The starting design was a 94-residue minibinder directed at a DUF4258 domain-containing protein from the unclassified Parcubacteria group.

Target sequence: MLRIVFSSHALYQMRERNIPRRLVIATLNYPDRTAAQSNQRVRAVKLFKRNKKKYLIVTIYEERANVQKVITVFITSKIKKFLNSL

Starting design: SELERRARRVAERVFKRLAPEVARRARRRGLRLLSVAVVAYPSTDGRSLVFVAYFAKSGVRPIRVRIEVPRRIAADPRALRRVLLREGKRRLFG

The two are predicted to dock like this:
Amino acid sequence: MLRIVFSSHALYQMRERNIPRRLVIATLNYPDRTAAQSNQRVRAVKLFKRNKKKYLIVTIYEERANVQKVITVFITSKIKKFLNSL
Amino acid sequence: SELERRARRVAERVFKRLAPEVARRARRRGLRLLSVAVVAYPSTDGRSLVFVAYFAKSGVRPIRVRIEVPRRIAADPRALRRVLLREGKRRLFG
Repeated sequence: MLRIVFSSHALYQMRERNIPRRLVIATLNYPDRTAAQSNQRVRAVKLFKRNKKKYLIVTIYEERANVQKVITVFITSKIKKFLNSL
Repeated sequence: SELERRARRVAERVFKRLAPEVARRARRRGLRLLSVAVVAYPSTDGRSLVFVAYFAKSGVRPIRVRIEVPRRIAADPRALRRVLLREGKRRLFG
């Protein structure tokens, strides 16, 4: 079973950007796209809808020994850019 | 490192070659394969490279395949391709 942990940087980003932990976890567990960001980092992207507006949560995590460590979390409305880049 | 980058590219080609069958099996269950992502990094003791492939599917957790390959083999693109193809098929379809 994979464990999800959050770096201090990711927790700060989530707080500053008002991104709930549950949505980040949903992005990791049920992504709409994944792509390698680097040799050990994966970018997971999930589409959400809020007040009839669509947005993506973009989460970058490092894989290690059955742990997914969240490094970066941000929100964007640039749907085509991040879903089409995969 | 360069070894890890080269090895990851070999693994990407292997798992993307396996992706059509993963997609076919997903469709039989009413699911769609959405993406394939592959990472590669050294094992803790440095004697192996670890490869992890993620097959993202609609509405369920991604399939995650983890294969550890001795560094000597990972450094040989042809040997690495053969091992990853064999082990990838076993893990995905066995």

The structures and outcomes described here all reflect computer predictions, with no laboratory measurement behind them.

The binder's first strand lay along the target, with Leu34, Ser35 and Ala37 against the target strand spanning Asp32 to Ala35. Further along, binder Val39 and Tyr41 rested on target Gln40 and Glu63, while Ala40 made a backbone hydrogen bond with target Asn39, a loop residue also held by Arg8 of the binder's first helix. From the second strand, Val52 and Tyr54 met target Glu63, and Tyr54 also covered target Val42 and Tyr61. Binder Arg61 and Pro62 reached target Asn29 to Pro31, and binder Arg64 formed a salt bridge with target Glu63. Each candidate was built from the incumbent, the best design so far, and compared with it.

Predicted affinity following p.Ala37Ser and p.Arg61Asn turned out far lower. Ser37 kept the alanine's packing and added a hydrogen bond to target Thr34. However, the shorter Asn61 only grazed target Asn29 and Tyr30, losing the arginine's packing and its hydrogen bond to Asn29. Binder Tyr54 also slipped off target Tyr61. Lost reach in the loop was a plausible cause, though neither substitution was tested alone.

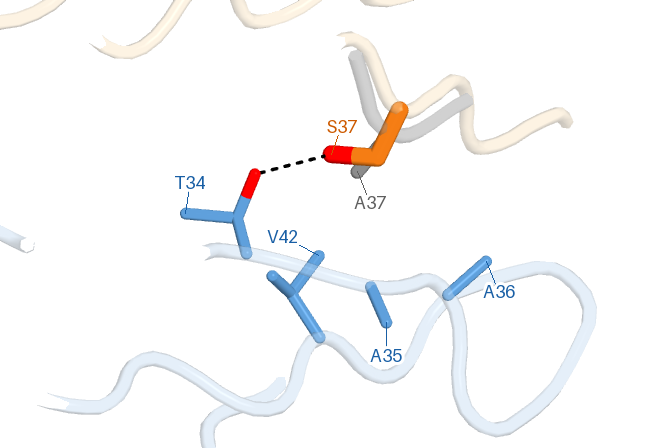
The p.Ala37Ser site near target Thr34, Ala35 and Val42, with the old side chain gray, the new one orange and target residues blue. Throughout, dashed lines are the polar contacts of just the one model drawn; the text goes by what most predictions agree on, which may be fewer bonds.

Under p.Val39Ile, the modelled interaction was essentially unaffected. The larger side chain still lay against target Asn39 and Gln40, but traded contact with Glu63 for Val42. Valine was retained.

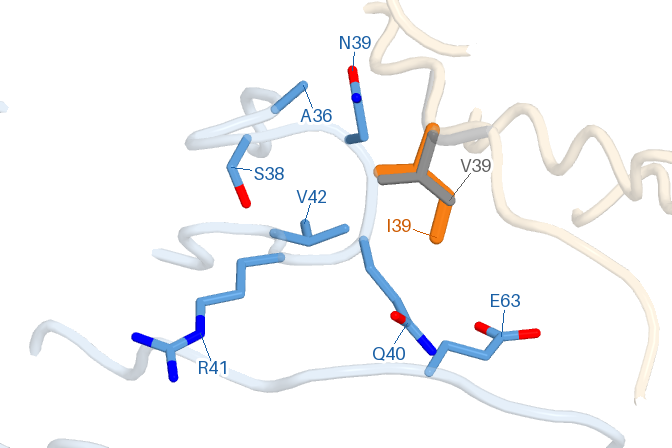
The p.Val39Ile substitution amid target Asn39, Gln40, Val42 and Glu63.

For p.Val36Leu, the prediction was no real change in binding. Both side chains merely brushed target Thr34, so this first-strand position seemed to offer little to gain.

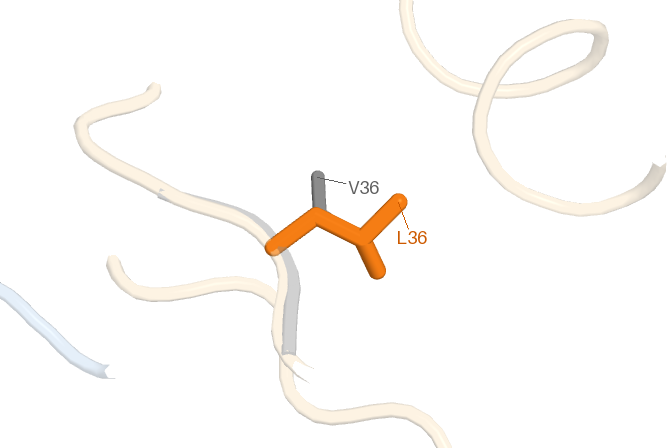
The p.Val36Leu substitution, with no target residue near enough to draw.

The variant carrying p.Glu4Leu and p.Arg61Asp was expected to bind far less avidly than the incumbent. It could not be placed reliably on the target. Glu4, in the first helix, had scarcely met target Asn39, whereas Arg61 had gripped Asn29 and Tyr30. A short, acidic replacement for the arginine was therefore the likelier problem, although the pairing left this unproven.

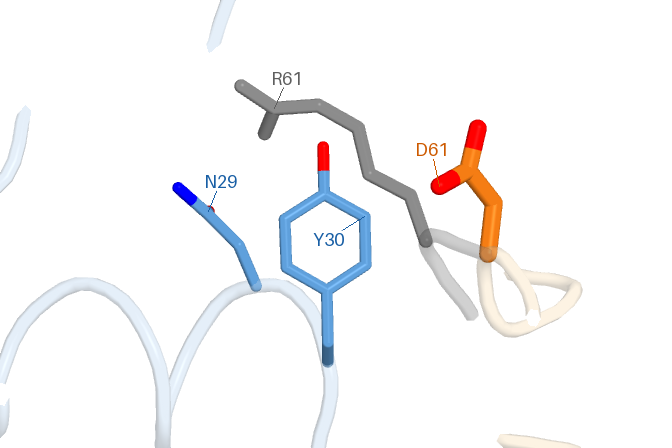
The p.Arg61Asp substitution beside target Asn29 and Tyr30.

Computed affinity following p.Ala56Gln and p.Arg64Val fell sharply. Again, no dependable binding arrangement emerged. Glutamine added bulk to the second strand, where alanine had skimmed target Pro31 and Thr34. In the third strand, valine lacked the charge to pair with target Glu63 and was probably too short to reach Leu2. Either could have been responsible.

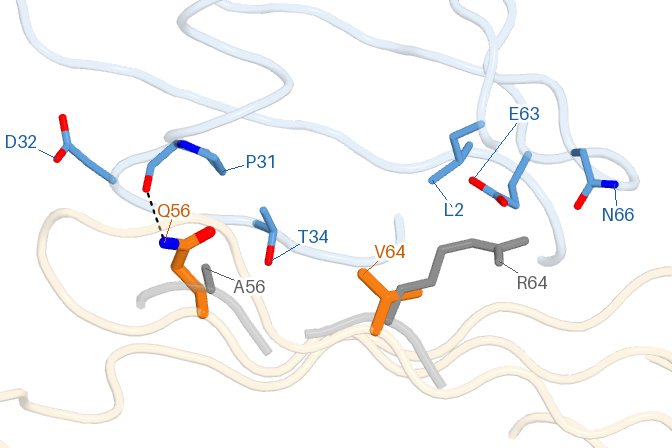
The p.Ala56Gln and p.Arg64Val sites, with target Leu2, Pro31, Thr34 and Glu63.

With p.Glu4Pro, interaction with the target was predicted to be favoured, and this candidate became the incumbent. Proline touched target Asn39 as faintly as glutamate had, so the contacts did not explain the gain. Proline is often accommodated in a helix's first turn, and it may have steadied the start of this one.

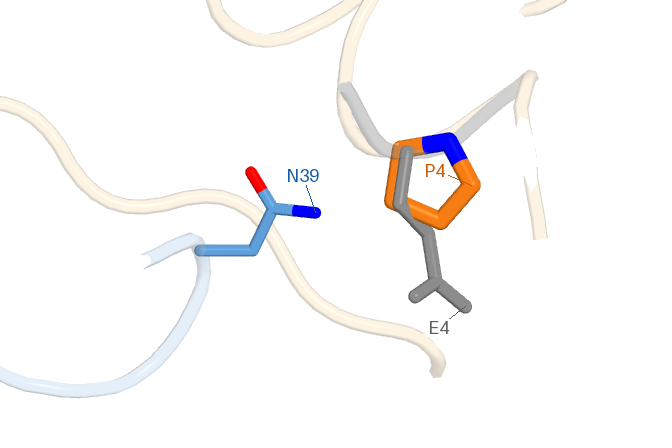
The p.Glu4Pro substitution near target Asn39.

Together, p.Val52Asn and p.Tyr54Arg gave a much worse predicted binder. The complex had no trustworthy pose. Val52 had rested on target Glu63, while Tyr54 had packed against Val42 and Tyr61 and, in the incumbent, hydrogen-bonded to Tyr61 and Glu63. Making both positions polar may have disrupted this patch or the binder's own strand.

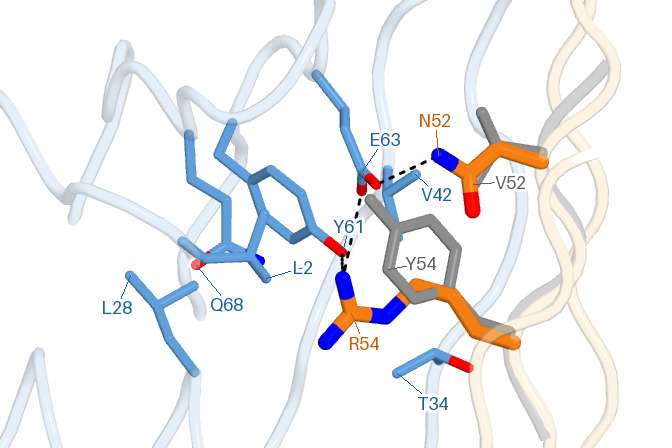
The p.Val52Asn and p.Tyr54Arg substitutions facing target Val42, Tyr61 and Glu63.

The p.Arg64Phe variant was likely, by prediction, to bind much less avidly. Its position on the target was uncertain. In the incumbent, the arginine lay against target Leu2, paired with Glu63 and hydrogen-bonded to the Ala65 backbone. An aromatic ring can supply packing but neither of those polar interactions, and this single substitution suggested that they mattered.

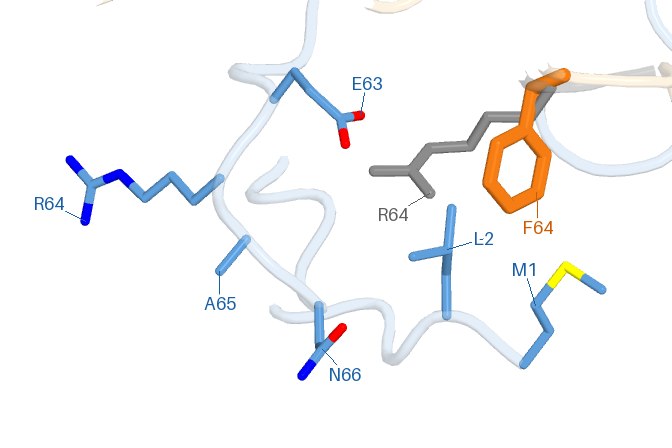
The p.Arg64Phe substitution near target Leu2, Glu63 and Ala65.

Predicted affinity following p.Leu34Thr and p.Val39Ile came out higher, and both were carried forward. Where leucine had simply leaned on target Asp32, the binder's Thr34 hydrogen-bonded to that residue's backbone and used its own backbone to bond with target Arg33. Ile39 added target Val42 while keeping Glu63. Binder Tyr41 picked up packing on target Arg64, though binder Arg64 lost its bond to Ala65. Since isoleucine alone had been neutral, the threonine's polar contacts offered a likely explanation, but the gain may have needed both.

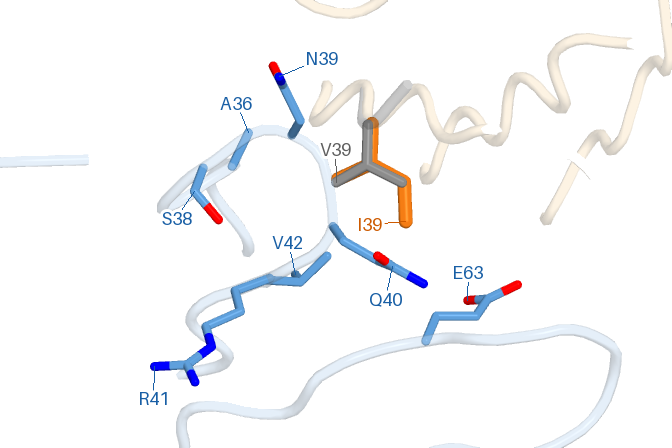
The p.Val39Ile substitution with target Asn39, Gln40, Val42 and Glu63 around it.

Under p.Tyr54Arg alone, the computed interaction was about the same, so tyrosine stayed. Arginine gave up target Val42 but kept the packing and hydrogen bond with Tyr61, and formed a salt bridge with Glu63. Binder Tyr41 and Gly59 gained hydrogen bonds to target Ala65 and Asp32, respectively. This tolerance cast suspicion on p.Val52Asn in the earlier pair, although the incumbent had since changed.

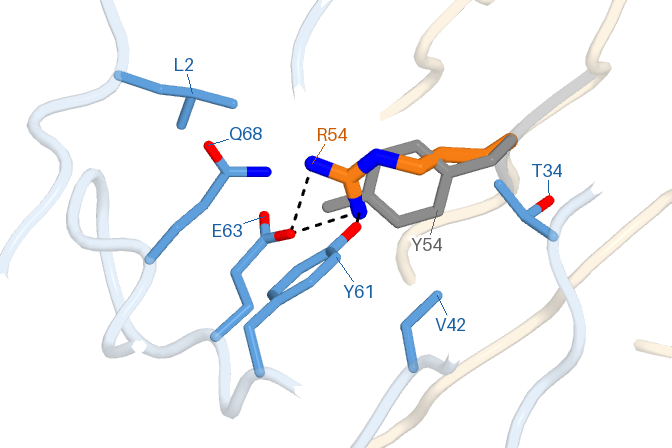
The p.Tyr54Arg substitution beside target Val42, Tyr61 and Glu63.

The substitution p.Ile39Thr produced a worse binder in the prediction. Threonine held on to target Asn39 and Gln40 but lost Val42 and Glu63, and binder Tyr54 lost its hydrogen bond to target Tyr61. Because threonine resembles valine in shape, and valine had served as well as isoleucine, this site appeared to prefer a nonpolar side chain.

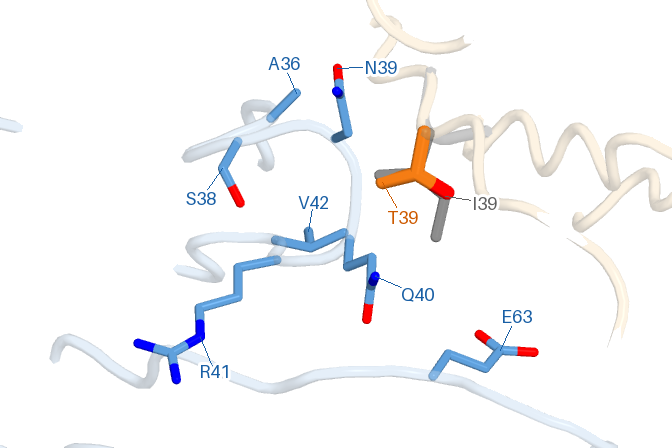
The p.Ile39Thr substitution among target Asn39, Gln40, Val42 and Glu63.

The candidate with p.Ala56Arg and p.Lys57Gln was expected to bind far less avidly than the incumbent. Alanine had by now settled against target Arg33; arginine spread across Pro31 to Arg33 and bonded to the Asp32 backbone. Gln57 lost the lysine's faint touch on Pro31. Despite some new packing elsewhere, binder Thr34 lost its hydrogen bonds to target Asp32 and Arg33, and Arg8 lost its bond to Asn39. The bulky arginine may have displaced better interactions, but its effect was not isolated.

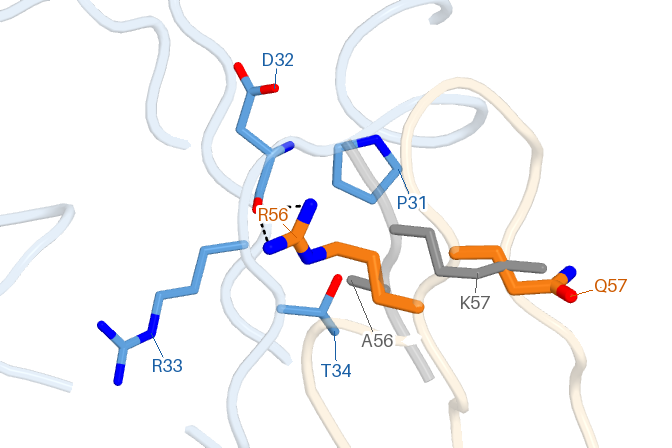
The p.Ala56Arg and p.Lys57Gln substitutions alongside target Pro31 to Thr34.

Modelled affinity following p.Tyr54Ile turned out higher, making this the new incumbent. Isoleucine kept only the packing on target Val42, abandoning Tyr61 and Glu63, and binder Val52 also left Glu63. These losses did not account for the improvement. Possibly a compact, beta-branched side chain suited the strand and the nonpolar Val42 better than tyrosine or arginine did.

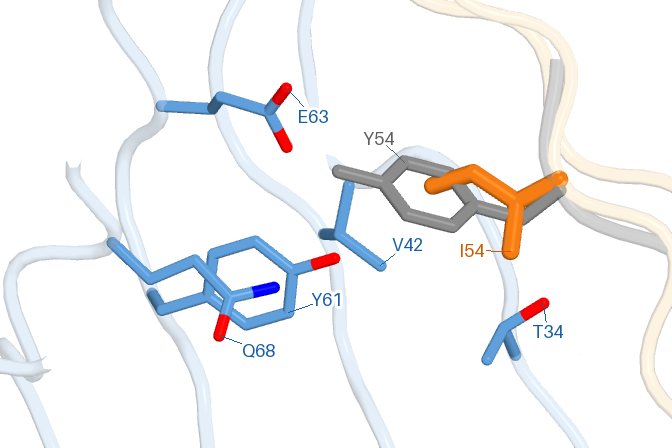
The p.Tyr54Ile substitution near target Val42, Tyr61 and Glu63.

Under p.Arg5Val and p.Arg8Gln, the interaction was predicted to be disfavoured. Position 5 remained at the fringe of target Asn39, while Gln8 packed on that residue without the arginine's hydrogen bond. That loss could explain the decline, as could removing positive charge from the first helix.

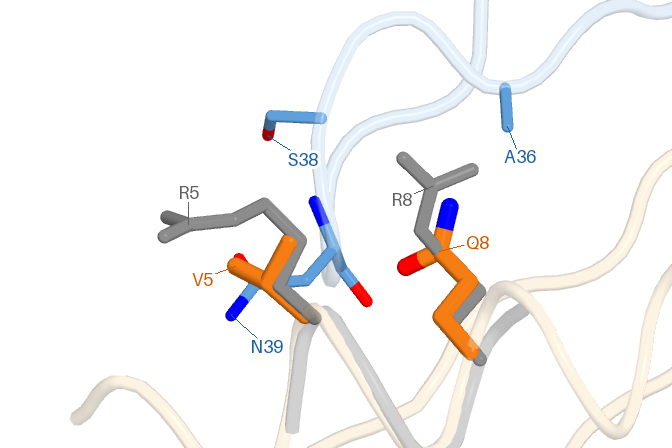
The p.Arg5Val and p.Arg8Gln substitutions near target Ala36, Ser38 and Asn39.

With p.Ala40Gly, predicted binding showed little change, and alanine was kept. The hydrogen bond to target Asn39 ran between backbones and survived, so the methyl group seemed dispensable.

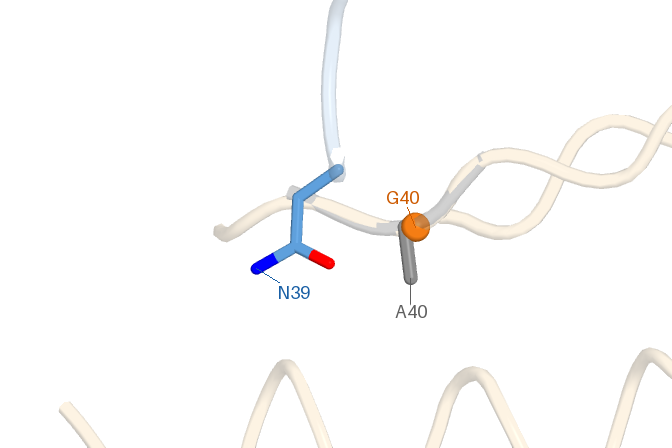
The p.Ala40Gly substitution next to target Asn39.

The p.Tyr41Asn variant was computed to bind far less avidly than the incumbent. No convincing complex was obtained. Tyrosine had lain across target Gln40, Glu63 and Arg64, and the small, polar asparagine probably could not replace that broad surface.

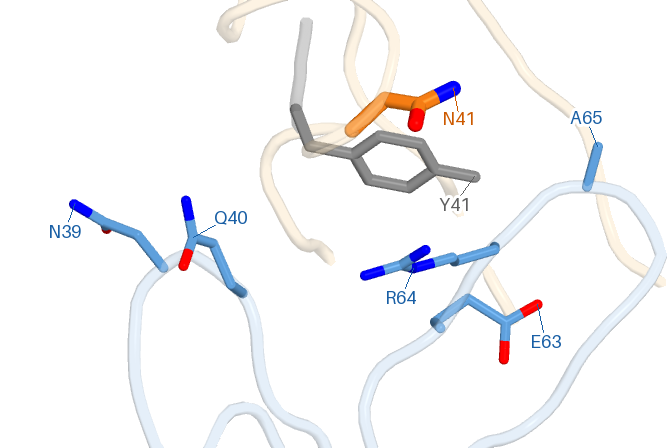
The p.Tyr41Asn substitution facing target Gln40, Glu63 and Arg64.

The best design overall thus combined p.Glu4Pro, p.Leu34Thr, p.Val39Ile and p.Tyr54Ile. It was predicted to bind far better than the starting design, with a confidently modelled interface that also included a hydrogen bond from binder Ser58 to target Asp32.

Final design: SELPRRARRVAERVFKRLAPEVARRARRRGLRLTSVAVIAYPSTDGRSLVFVAIFAKSGVRPIRVRIEVPRRIAADPRALRRVLLREGKRRLFG

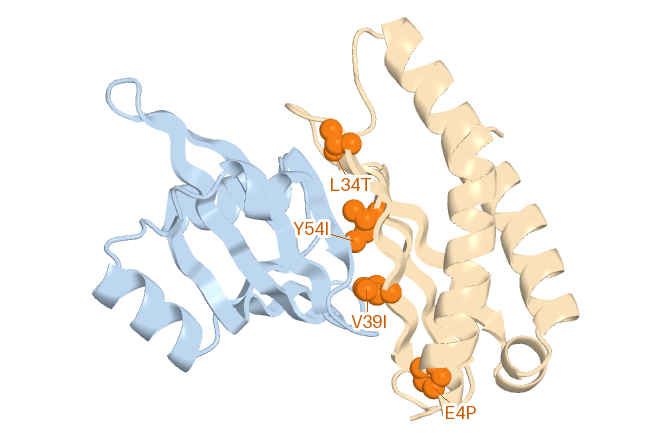
The whole final complex, with the target pale blue, the binder pale orange and the side chains that differ from the start shown as orange spheres.

For this target, the predictions favoured a binder strand making hydrogen bonds along target Asp32 to Thr34, through threonine at position 34 and serine at 35, and a backbone bond from position 40 to target Asn39. They favoured nonpolar, beta-branched side chains at binder positions 39 and 54 near target Val42, and a broad side chain such as tyrosine at 41. Arginine at binder position 64 suited target Glu63 and Leu2. Arginines at 61 and 8, reaching target Asn29 and Asn39, also looked worth keeping, though that evidence came from paired substitutions. Proline was preferred at position 4, while the modest changes at 36 and 40 made little difference.

The predictions argued against threonine at binder position 39, asparagine at 41 and phenylalanine at 64, and less certainly against a polar residue at 52 or a large one at 56. Extra contacts were no guarantee of better predicted binding, particularly when established hydrogen bonds were lost along the way.